Designing a minibinder for a Burkholderiales 4'-phosphopantetheinyl transferase

This site on the 4'-phosphopantetheinyl transferase poses a problem of mixed chemistry. Acidic and basic side chains crowd together beside a patch of nonpolar ones. A binder has to cover the oily surface while dealing with charges of both signs, and burying a charge without a partner is costly.

The target sequence is: MLSTPNREPHAQRWSRAQGNAPYNPRPPSLAATLPPRLRAHGVATLAWPQGRNVHVWRLDLRDMGADAVALLDAAETERAQRFVYAHDWRRYVAAHAWLRRILGAYLGVPSQQLRFATGAYGKPVLLQALRGAGQAPLCFNLSHSKDLALIAVTAGIEVGVDIEAVRGDLPGPDLAAGVLSATELDELAQCAAPDHADTFVGCWTRKEACLKALGIGLRLEPRALHVGLRTQRQTVQVDGAAAPIDITPLPAPSGYCAALAAVGGFAHIEPQDAAHQPEWRT

The starting binder, 69 residues long, is: MFTDEDRRLFRRFPRREQRAFLRWYDYLRRRYHDEDDLRFYLRILFRAFRRYFGDDFPELIRRFFRRRR

Modelled complex:
């Protein structure tokens, strides 16, 4: 992205990684590095996802919550500084700050101290995904589009989530043919034109959620993954996957499509509300 | 922005697909300046051309988006 004048000063205010961290450079013991409310382990921690249930958080990125910039690690801070427009910076910072608050609350770990790795094909994972013995490790996935974000959290279930604003400009026929199965393309051609954008984005989000649950990045052609154009819960088989993938549309505000996918299936979706954590509000 | 090394990786694709990809890429970058909009259409573009990139695809995409990060 080219740098241009009149950009938000946030890109000009921060150097990467150093400027605004609330902590000393040398971290003390884990207990001392937790926010005061979390030092005792168990104060204000979130309940672990049970069985095959999926916790789904929906977040408004116009609300960054308290101290959002200070929660980011050095790599995230560097990425945030490269955005040209303020709304892109805000959306990125808010999404990652919320991700860190939420995962930290499950784990009982300060948000800034969470460490992520990248799976073989680019999917972020937690390096420390357990709070105690006997629990299945925490799995998660983040998606955001415009001012909305979704975070799915599970215990031991590979999960994917995708949310997209429906844009009036469809990709051209050549690009659509590259990502839809032959059957899906034929079905889209039979839809009334006013419904094309919603129908395409609905299909796209279900494919993307499935691919994100598998953690295979861009290895699989989306056109080889048939999910159809109907907005319904479904199960698909993918060659090489450990188990069938359950896919469901998620409720989304007007003008958005959203979907969830889980390897081996899921039982219930449990919507979560950040408003139940008063210390995250400003 | 493509470096010389990025161009070497890209030249592994057949020439017709190279030109089609670059025409789409240039079009999308000129039309969409909001990062969410651009990201949405670029993800579609890369996935639509997935079959032509072969085993180099994940590395090319990581290199491309790492510099933008």
């Amino acid at each position: 992205m080219l740098s241009t004048p009149n950009r938000e000063p946030h890109a000009q205010r921060w150097s990467r990684a150093q400027g605004n961290a609330p902590y000393n450079p040398r971290p003390p013991s884990l207990a001392a590095t937790l926010p005061p409310r979390l030092r005792a382990h168990g104060v204000a921690t979130l309940a672990w996802p049970q069985g095959r249930n999926v916790h789904v958080w929906r977040l408004d990125l116009r609300d960054m919550g308290a101290d959002a910039v200070a929660l980011l690690d050095a790599a995230e801070t560097e990425r945030a500084q490269r955005f040209v427009y303020a709304h892109d910076w805000r959306r990125y910072v808010a999404a990652h700050a919320w991700l860190r608050r939420i995962l930290g609350a499950y784990l009982g770990v300060p948000s800034q101290q969470l460490r992520f790795a990248t799976g073989a094909y680019g999917k972020p994972v937690l390096l420390q995904a357990l709070r105690g013995a006997g629990q299945a490790p925490l799995c998660f996935n983040l998606s955001h589009s415009k001012d909305l974000a979704l975070i799915a959290v599970t215990a031991g279930i590979e999960v994917g989530v995708d949310i997209e604003a429906v844009r009036g400009d469809l990709p051209g026929p050549d690009l659509a043919a590259g990502v839809l199965s032959a059957t899906e393309l034929d079905e889209l051609a039979q839809c009334a034109a006013p419904d094309h954008a919603d129908t395409f984005v609905g299909c796209w989000t279900r494919k993307e959620a499935c691919l994100k649950a598998l953690g295979i990045g861009l290895r699989l052609e989306p056109r080889a993954l048939h999910v159809g154009l109907r907005t319904q819960r479904q199960t698909v088989q993918v060659d090489g996957a450990a188990a069938p993938i359950d896919i469901t549309p998620l409720p989304a505000p007007s003008g958005y499509c959203a979907a969830l996918a889980a390897v081996g299936g899921f039982a219930h979706i449990e919507p979560q509300d950040a408003a139940h954590q008063p210390e995250w509000r400003t | 922005m493509f470096t010389d090394e990025d161009r070497r990786l890209f030249r592994r694709f057949p020439r017709r697909e190279q030109r089609a990809f670059l025409r789409w890429y240039d079009y999308l970058r000129r039309r969409y300046h909001d990062e969410d909009d651009l990201r949405f259409y670029l993800r579609i573009l890369f996935r639509a051309f997935r079959r032509y990139f072969g085993d180099d695809f994940p590395e090319l995409i990581r290199r491309f988006f790492r510099r933008r990060r």

Nothing here is measured: every structure and every effect on binding is a model's prediction. The binder meets the site mostly through helix 3 and the loop leading into it. Each design makes changes to the running best, which at first is the starting binder, and is compared with it.

Does L38F/R51I undermine what the running best already does well against the target?

Result: Yes, predicted binding is weaker, and the changes are dropped. Both lie in helix 3. L38 only grazes target M1, and F38 finds no lasting partner. R51 rests against target E221, though near the like charge of target R223, while I51 holds on to nothing. The pose shifts, costing binder D34 its hydrogen bond to target H87 and binder I44 its contact with target P171. Either change could be responsible.

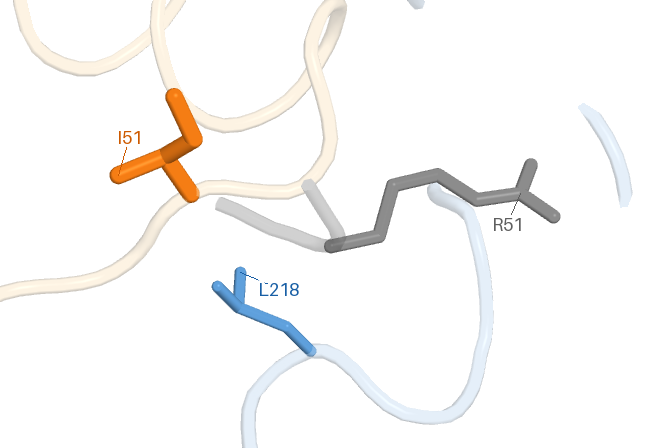
R51I near target L218, with the old binder laid onto the new pose; in the close-ups the old side chain is gray, the new one orange and target residues blue. In every panel, a dashed line is a polar contact in that particular model; the text counts only contacts that most of the models share.

How would Y41R/R68L change the interaction with the target?

Result: It is predicted to weaken it greatly, so neither change is kept. Y41, in helix 3, lies against target R167 and D169 and hydrogen-bonds to the latter's backbone. R68, in the tail, bonds to target R82 through its own backbone. The variant has no reliable placement on the target. An arginine at 41 might be repelled by target R167, but the two changes cannot be separated.

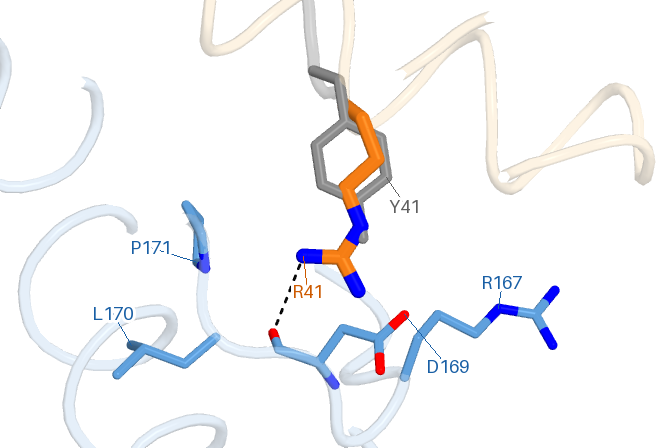
Y41R beside target R167, D169, L170 and P171.

After R69D, does binding to the target go down?

Result: No, it stays about level in the model, and R69 is retained. This terminal residue trades a backbone hydrogen bond to target R82 for packing and a salt bridge with target R79. An acid suits these basic neighbours, but an ion pair on a flexible chain end may be worth little.

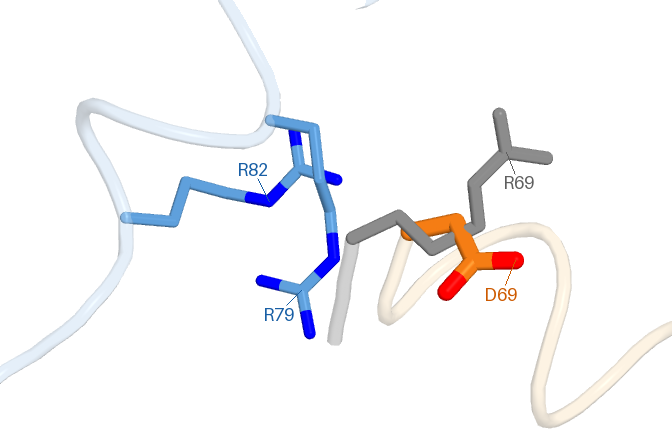
R69D with target R79 and R82.

Good or bad for binding: L45G/R66Q?

Result: Bad, by prediction, and the pair is discarded. L45 in helix 3 brushes target L175, a touch that glycine loses. Position 66 in the tail has no stable partner before or after. The pose moves, and binder R43, R47 and I61 lose their packing on target W204, L211 and L218, respectively. Removing the leucine may loosen the helix or its support, though that change is not tested alone.

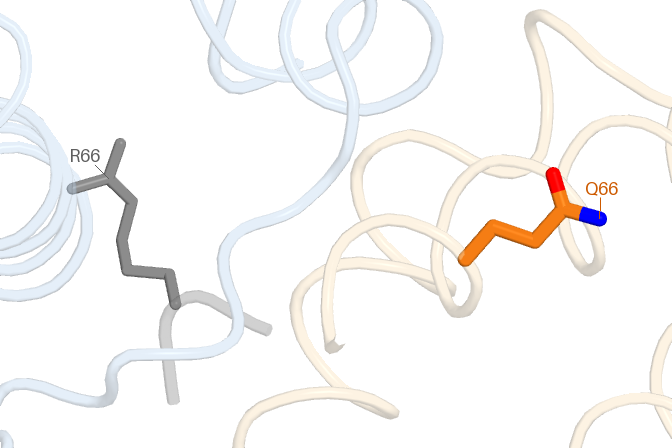
R66Q, with the old binder laid onto the new pose and no target residue close enough to be drawn.

Which word fits the Y41D variant's binding, stronger or weaker?

Result: Weaker, and by a large predicted margin, so Y41 stays. No credible complex emerges, and this time position 41 alone is responsible. Aspartate is probably too short to replace the tyrosine's packing on target R167 and D169, and it may hold its charge uncomfortably near that acidic target residue.

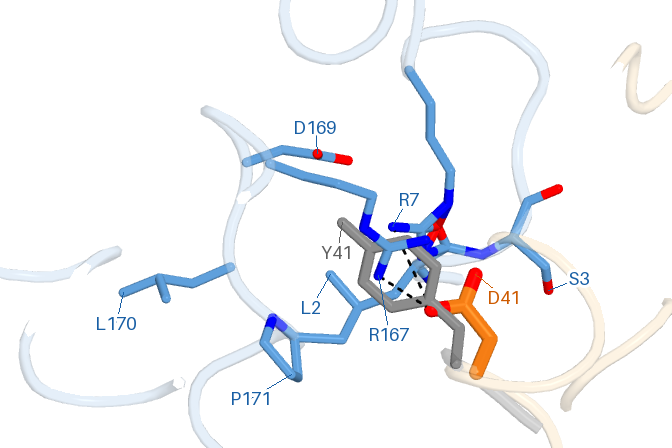
Y41D with target R167, D169, L170 and P171, along with L2, S3 and R7.

Does R50D undermine the running best's hold on the target?

Result: No, it is expected to keep pace, and it is not adopted. R50 in helix 3 hydrogen-bonds to the backbone of target L218 and R219 and lies against target R219 and E221. D50 instead forms a salt bridge and a backbone hydrogen bond with target R219. The pose shifts, and binder R47 loses its contacts with target G217 and L218. Gains and losses may roughly cancel.

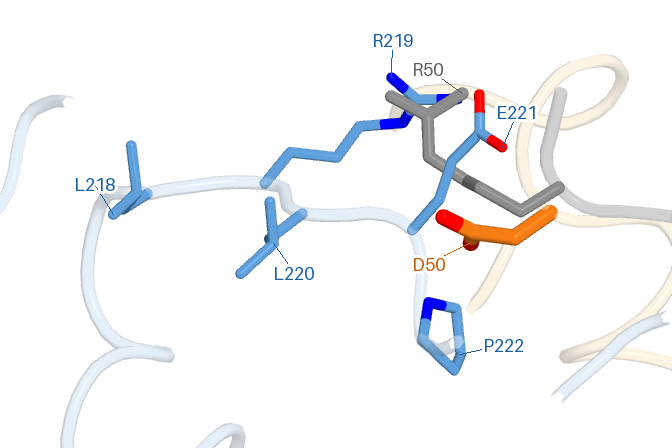
R50D beside the target stretch from L218 to P222.

What would D37Q do to the interaction with the target?

Result: It would weaken it severely, the model predicts, and D37 is kept. Near the start of helix 3, D37 forms salt bridges with target K146 and R167. Glutamine can hydrogen-bond but has no charge, and the variant finds no dependable pose. The negative charge between these basic residues appears to anchor the helix.

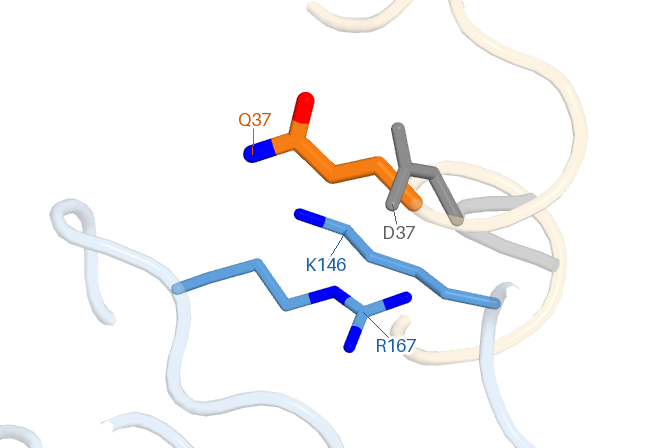
D37Q with target K146 and R167.

With R43K/R47G/R66D, does binding fall?

Result: No, predicted binding rises, and this becomes the running best. In helix 3, R43 and R47 both pack on target W204 and pair with target E208, and R47 also reaches target L211, G217, L218 and P222. K43 and G47 keep only glancing contacts. In the tail, the previously unpartnered position 66 gains a salt bridge with target R79, while binder Y41 now packs on target P171.

Shedding bulky arginines may let the helix settle more comfortably, or the new ion pair may help. No single change can claim the gain.

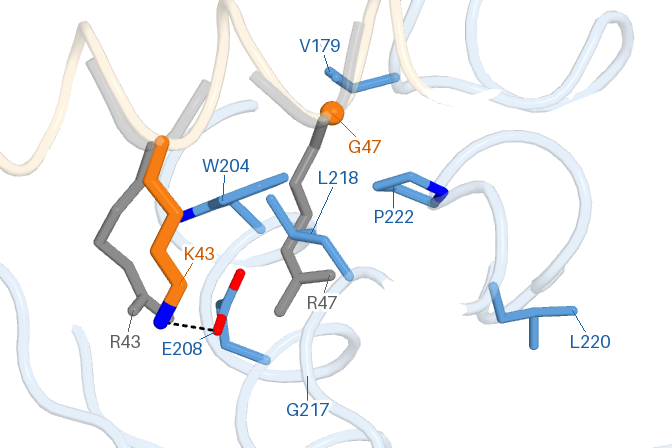
R47G and R43K among target V179, W204, E208, G217, L218, L220 and P222.

Is R50A good or bad for binding?

Result: Good, according to the model, and it is carried forward. The arginine's hydrogen bonds to the backbone of target L218 and R219 vanish, and alanine packs on target L218 and E221. Binder F40 gains contact with target V201, although binder R31 loses its salt bridge to target D169. Since aspartate also does no harm here, the arginine seems dispensable. A small, helix-favoring side chain may simply fit this loop better.

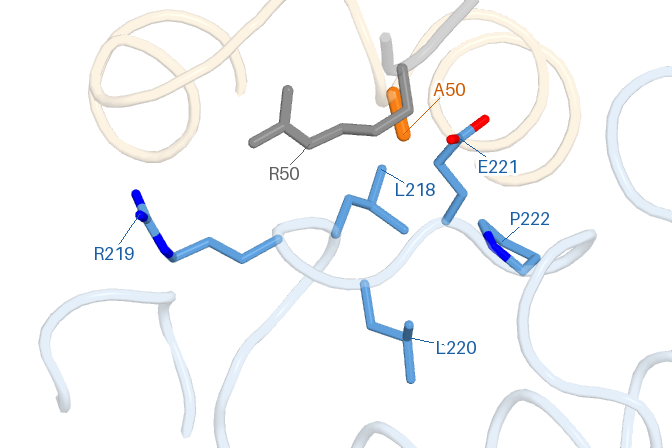
R50A beside target L218, R219, L220, E221 and P222.

Is the Y41E/F65M variant's binding stronger or weaker?

Result: Neither; it is computed to be about equal, and the running best stands. E41 loses the tyrosine's hydrogen bonds to target D169, but keeps the packing on target P171 and forms a salt bridge with target R167. Position 65, in helix 4, has no regular target contact either way. Glutamate's extra length may let it do what aspartate cannot, though Y41D was made in an earlier version of the binder.

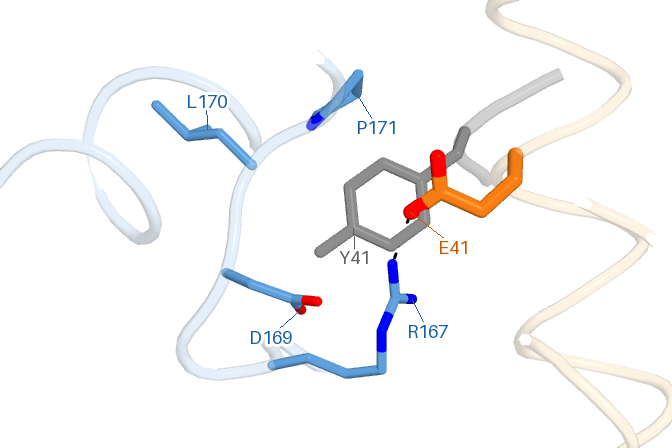
Y41E with target R167, D169, L170 and P171.

Does I44S/F57H/F65M undermine what the running best does well?

Result: Yes, badly: predicted binding drops sharply, and the changes are rejected. I44 in helix 3 sits in a nonpolar pocket of target P171, L175, V179, F200 and W204. In helix 4, F57 lies against target G217 and L218, while F65 has no steady partner. The variant cannot be placed with confidence. A small polar serine in that oily pocket is the likeliest cause, but it is not isolated.

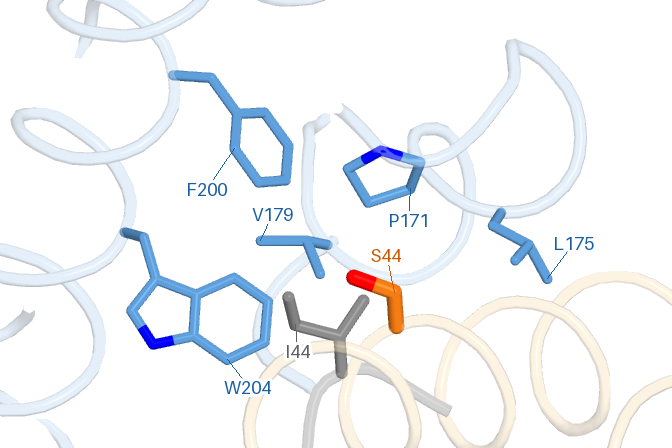
I44S among target P171, L175, V179, F200 and W204.

How would Y41H/L45K/G47S affect the interaction?

Result: It is expected to weaken it, and the running best is unchanged. All three lie in helix 3, and the binder adopts a different pose. H41 packs on target P171 and L175 but lacks the tyrosine's contacts with target R167 and D169. K45 leans on target L175, which leucine only skims, and S47 adds a hydrogen bond to target E208. These new contacts apparently do not make up for the original arrangement.

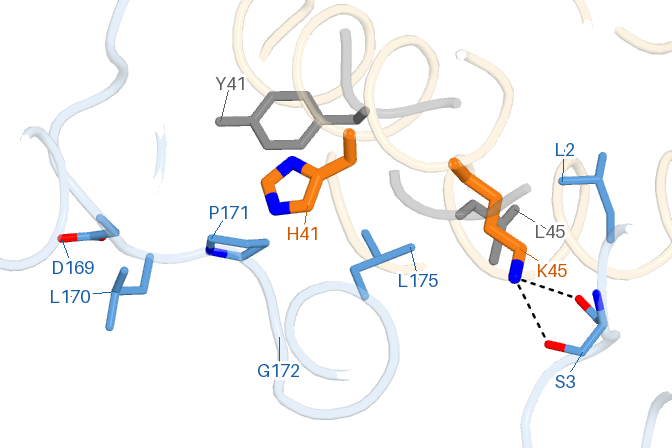
Y41H and L45K with target D169, L170, P171, G172 and L175, along with L2 and S3.

After Q18R/I61K, does binding go down?

Result: No, it goes up in the prediction, and both changes join the running best. Position 18, in helix 2, makes no lasting target contact as either residue. In helix 4, I61 no longer has a partner, and K61 just grazes target Y121. Binder K43 gains packing on target W204, while binder R68 loses its packing on target R82. The contacts do not readily explain the improvement.

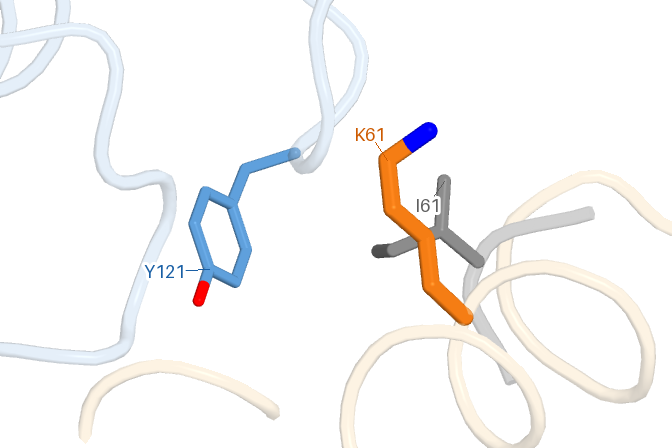
I61K near target Y121.

Good or bad for binding: I44V/F57M?

Result: Bad, as modelled, so both are set aside. V44 still packs on target L175, V179, F200 and W204, but the shorter side chain misses target P171. M57 keeps the phenylalanine's contact with target L218 and loses the one with target Y121. A less completely filled pocket at 44 is a plausible cause, though this pair alone cannot settle it.

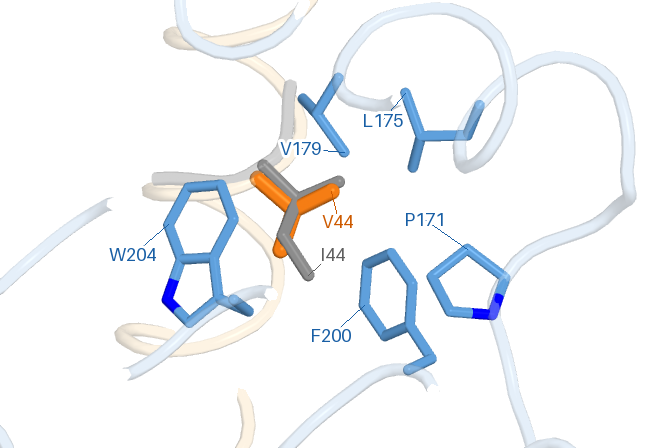
I44V among target P171, L175, V179, F200 and W204.

Stronger or weaker: which describes binding with F57A?

Result: Neither; predicted binding is about the same, and F57 is retained. Alanine gives up the ring's packing on target Y121 and L218, while binder F46 picks up contact with target L218, perhaps compensating. This tolerance suggests that position 44 accounts for the losses when both positions change together.

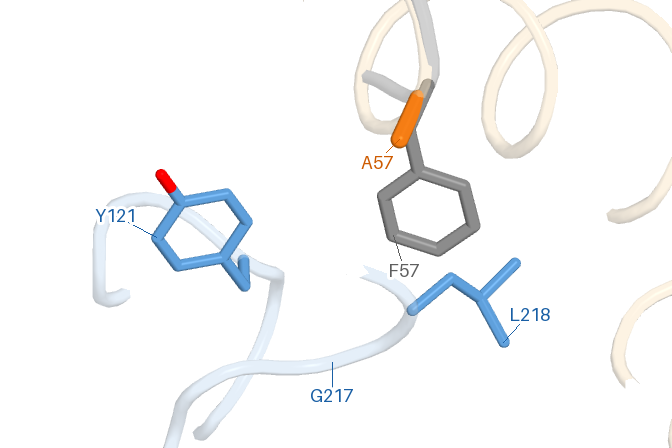
F57A with target Y121, G217 and L218.

The best design overall carries Q18R/R43K/R47G/R50A/I61K/R66D. It is predicted to bind far better than the starting binder, and its interface is modelled with confidence.

Its sequence is: MFTDEDRRLFRRFPRRERRAFLRWYDYLRRRYHDEDDLRFYLKILFGAFARYFGDDFPELKRRFFDRRR

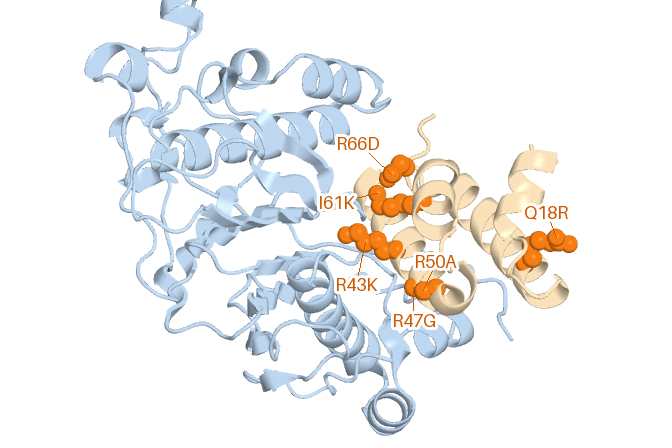
The whole final complex, with the target pale blue, the binder pale orange and side chains that differ from the start as orange spheres.

What does this target want from a binder? The predictions favor an acidic start to helix 3, with binder D34, D36 and D37 facing target R91, K146 and R167, and only D37 tested directly. They favor nonpolar bulk further along, with binder F40 against target V201 and W204 and a full-sized isoleucine at 44 in the pocket. Binder position 41 appears to need a side chain that reaches target R167 and P171, as tyrosine and glutamate do.

Near the target's L218 loop, the predictions favor small residues: alanine at binder position 50 and, less certainly, glycine at 47 alongside lysine at 43. The ring at binder position 57 appears optional, and a new salt bridge does not guarantee a gain. The changes to avoid are neutralizing D37, placing aspartate at 41 and, probably, making position 44 smaller or polar.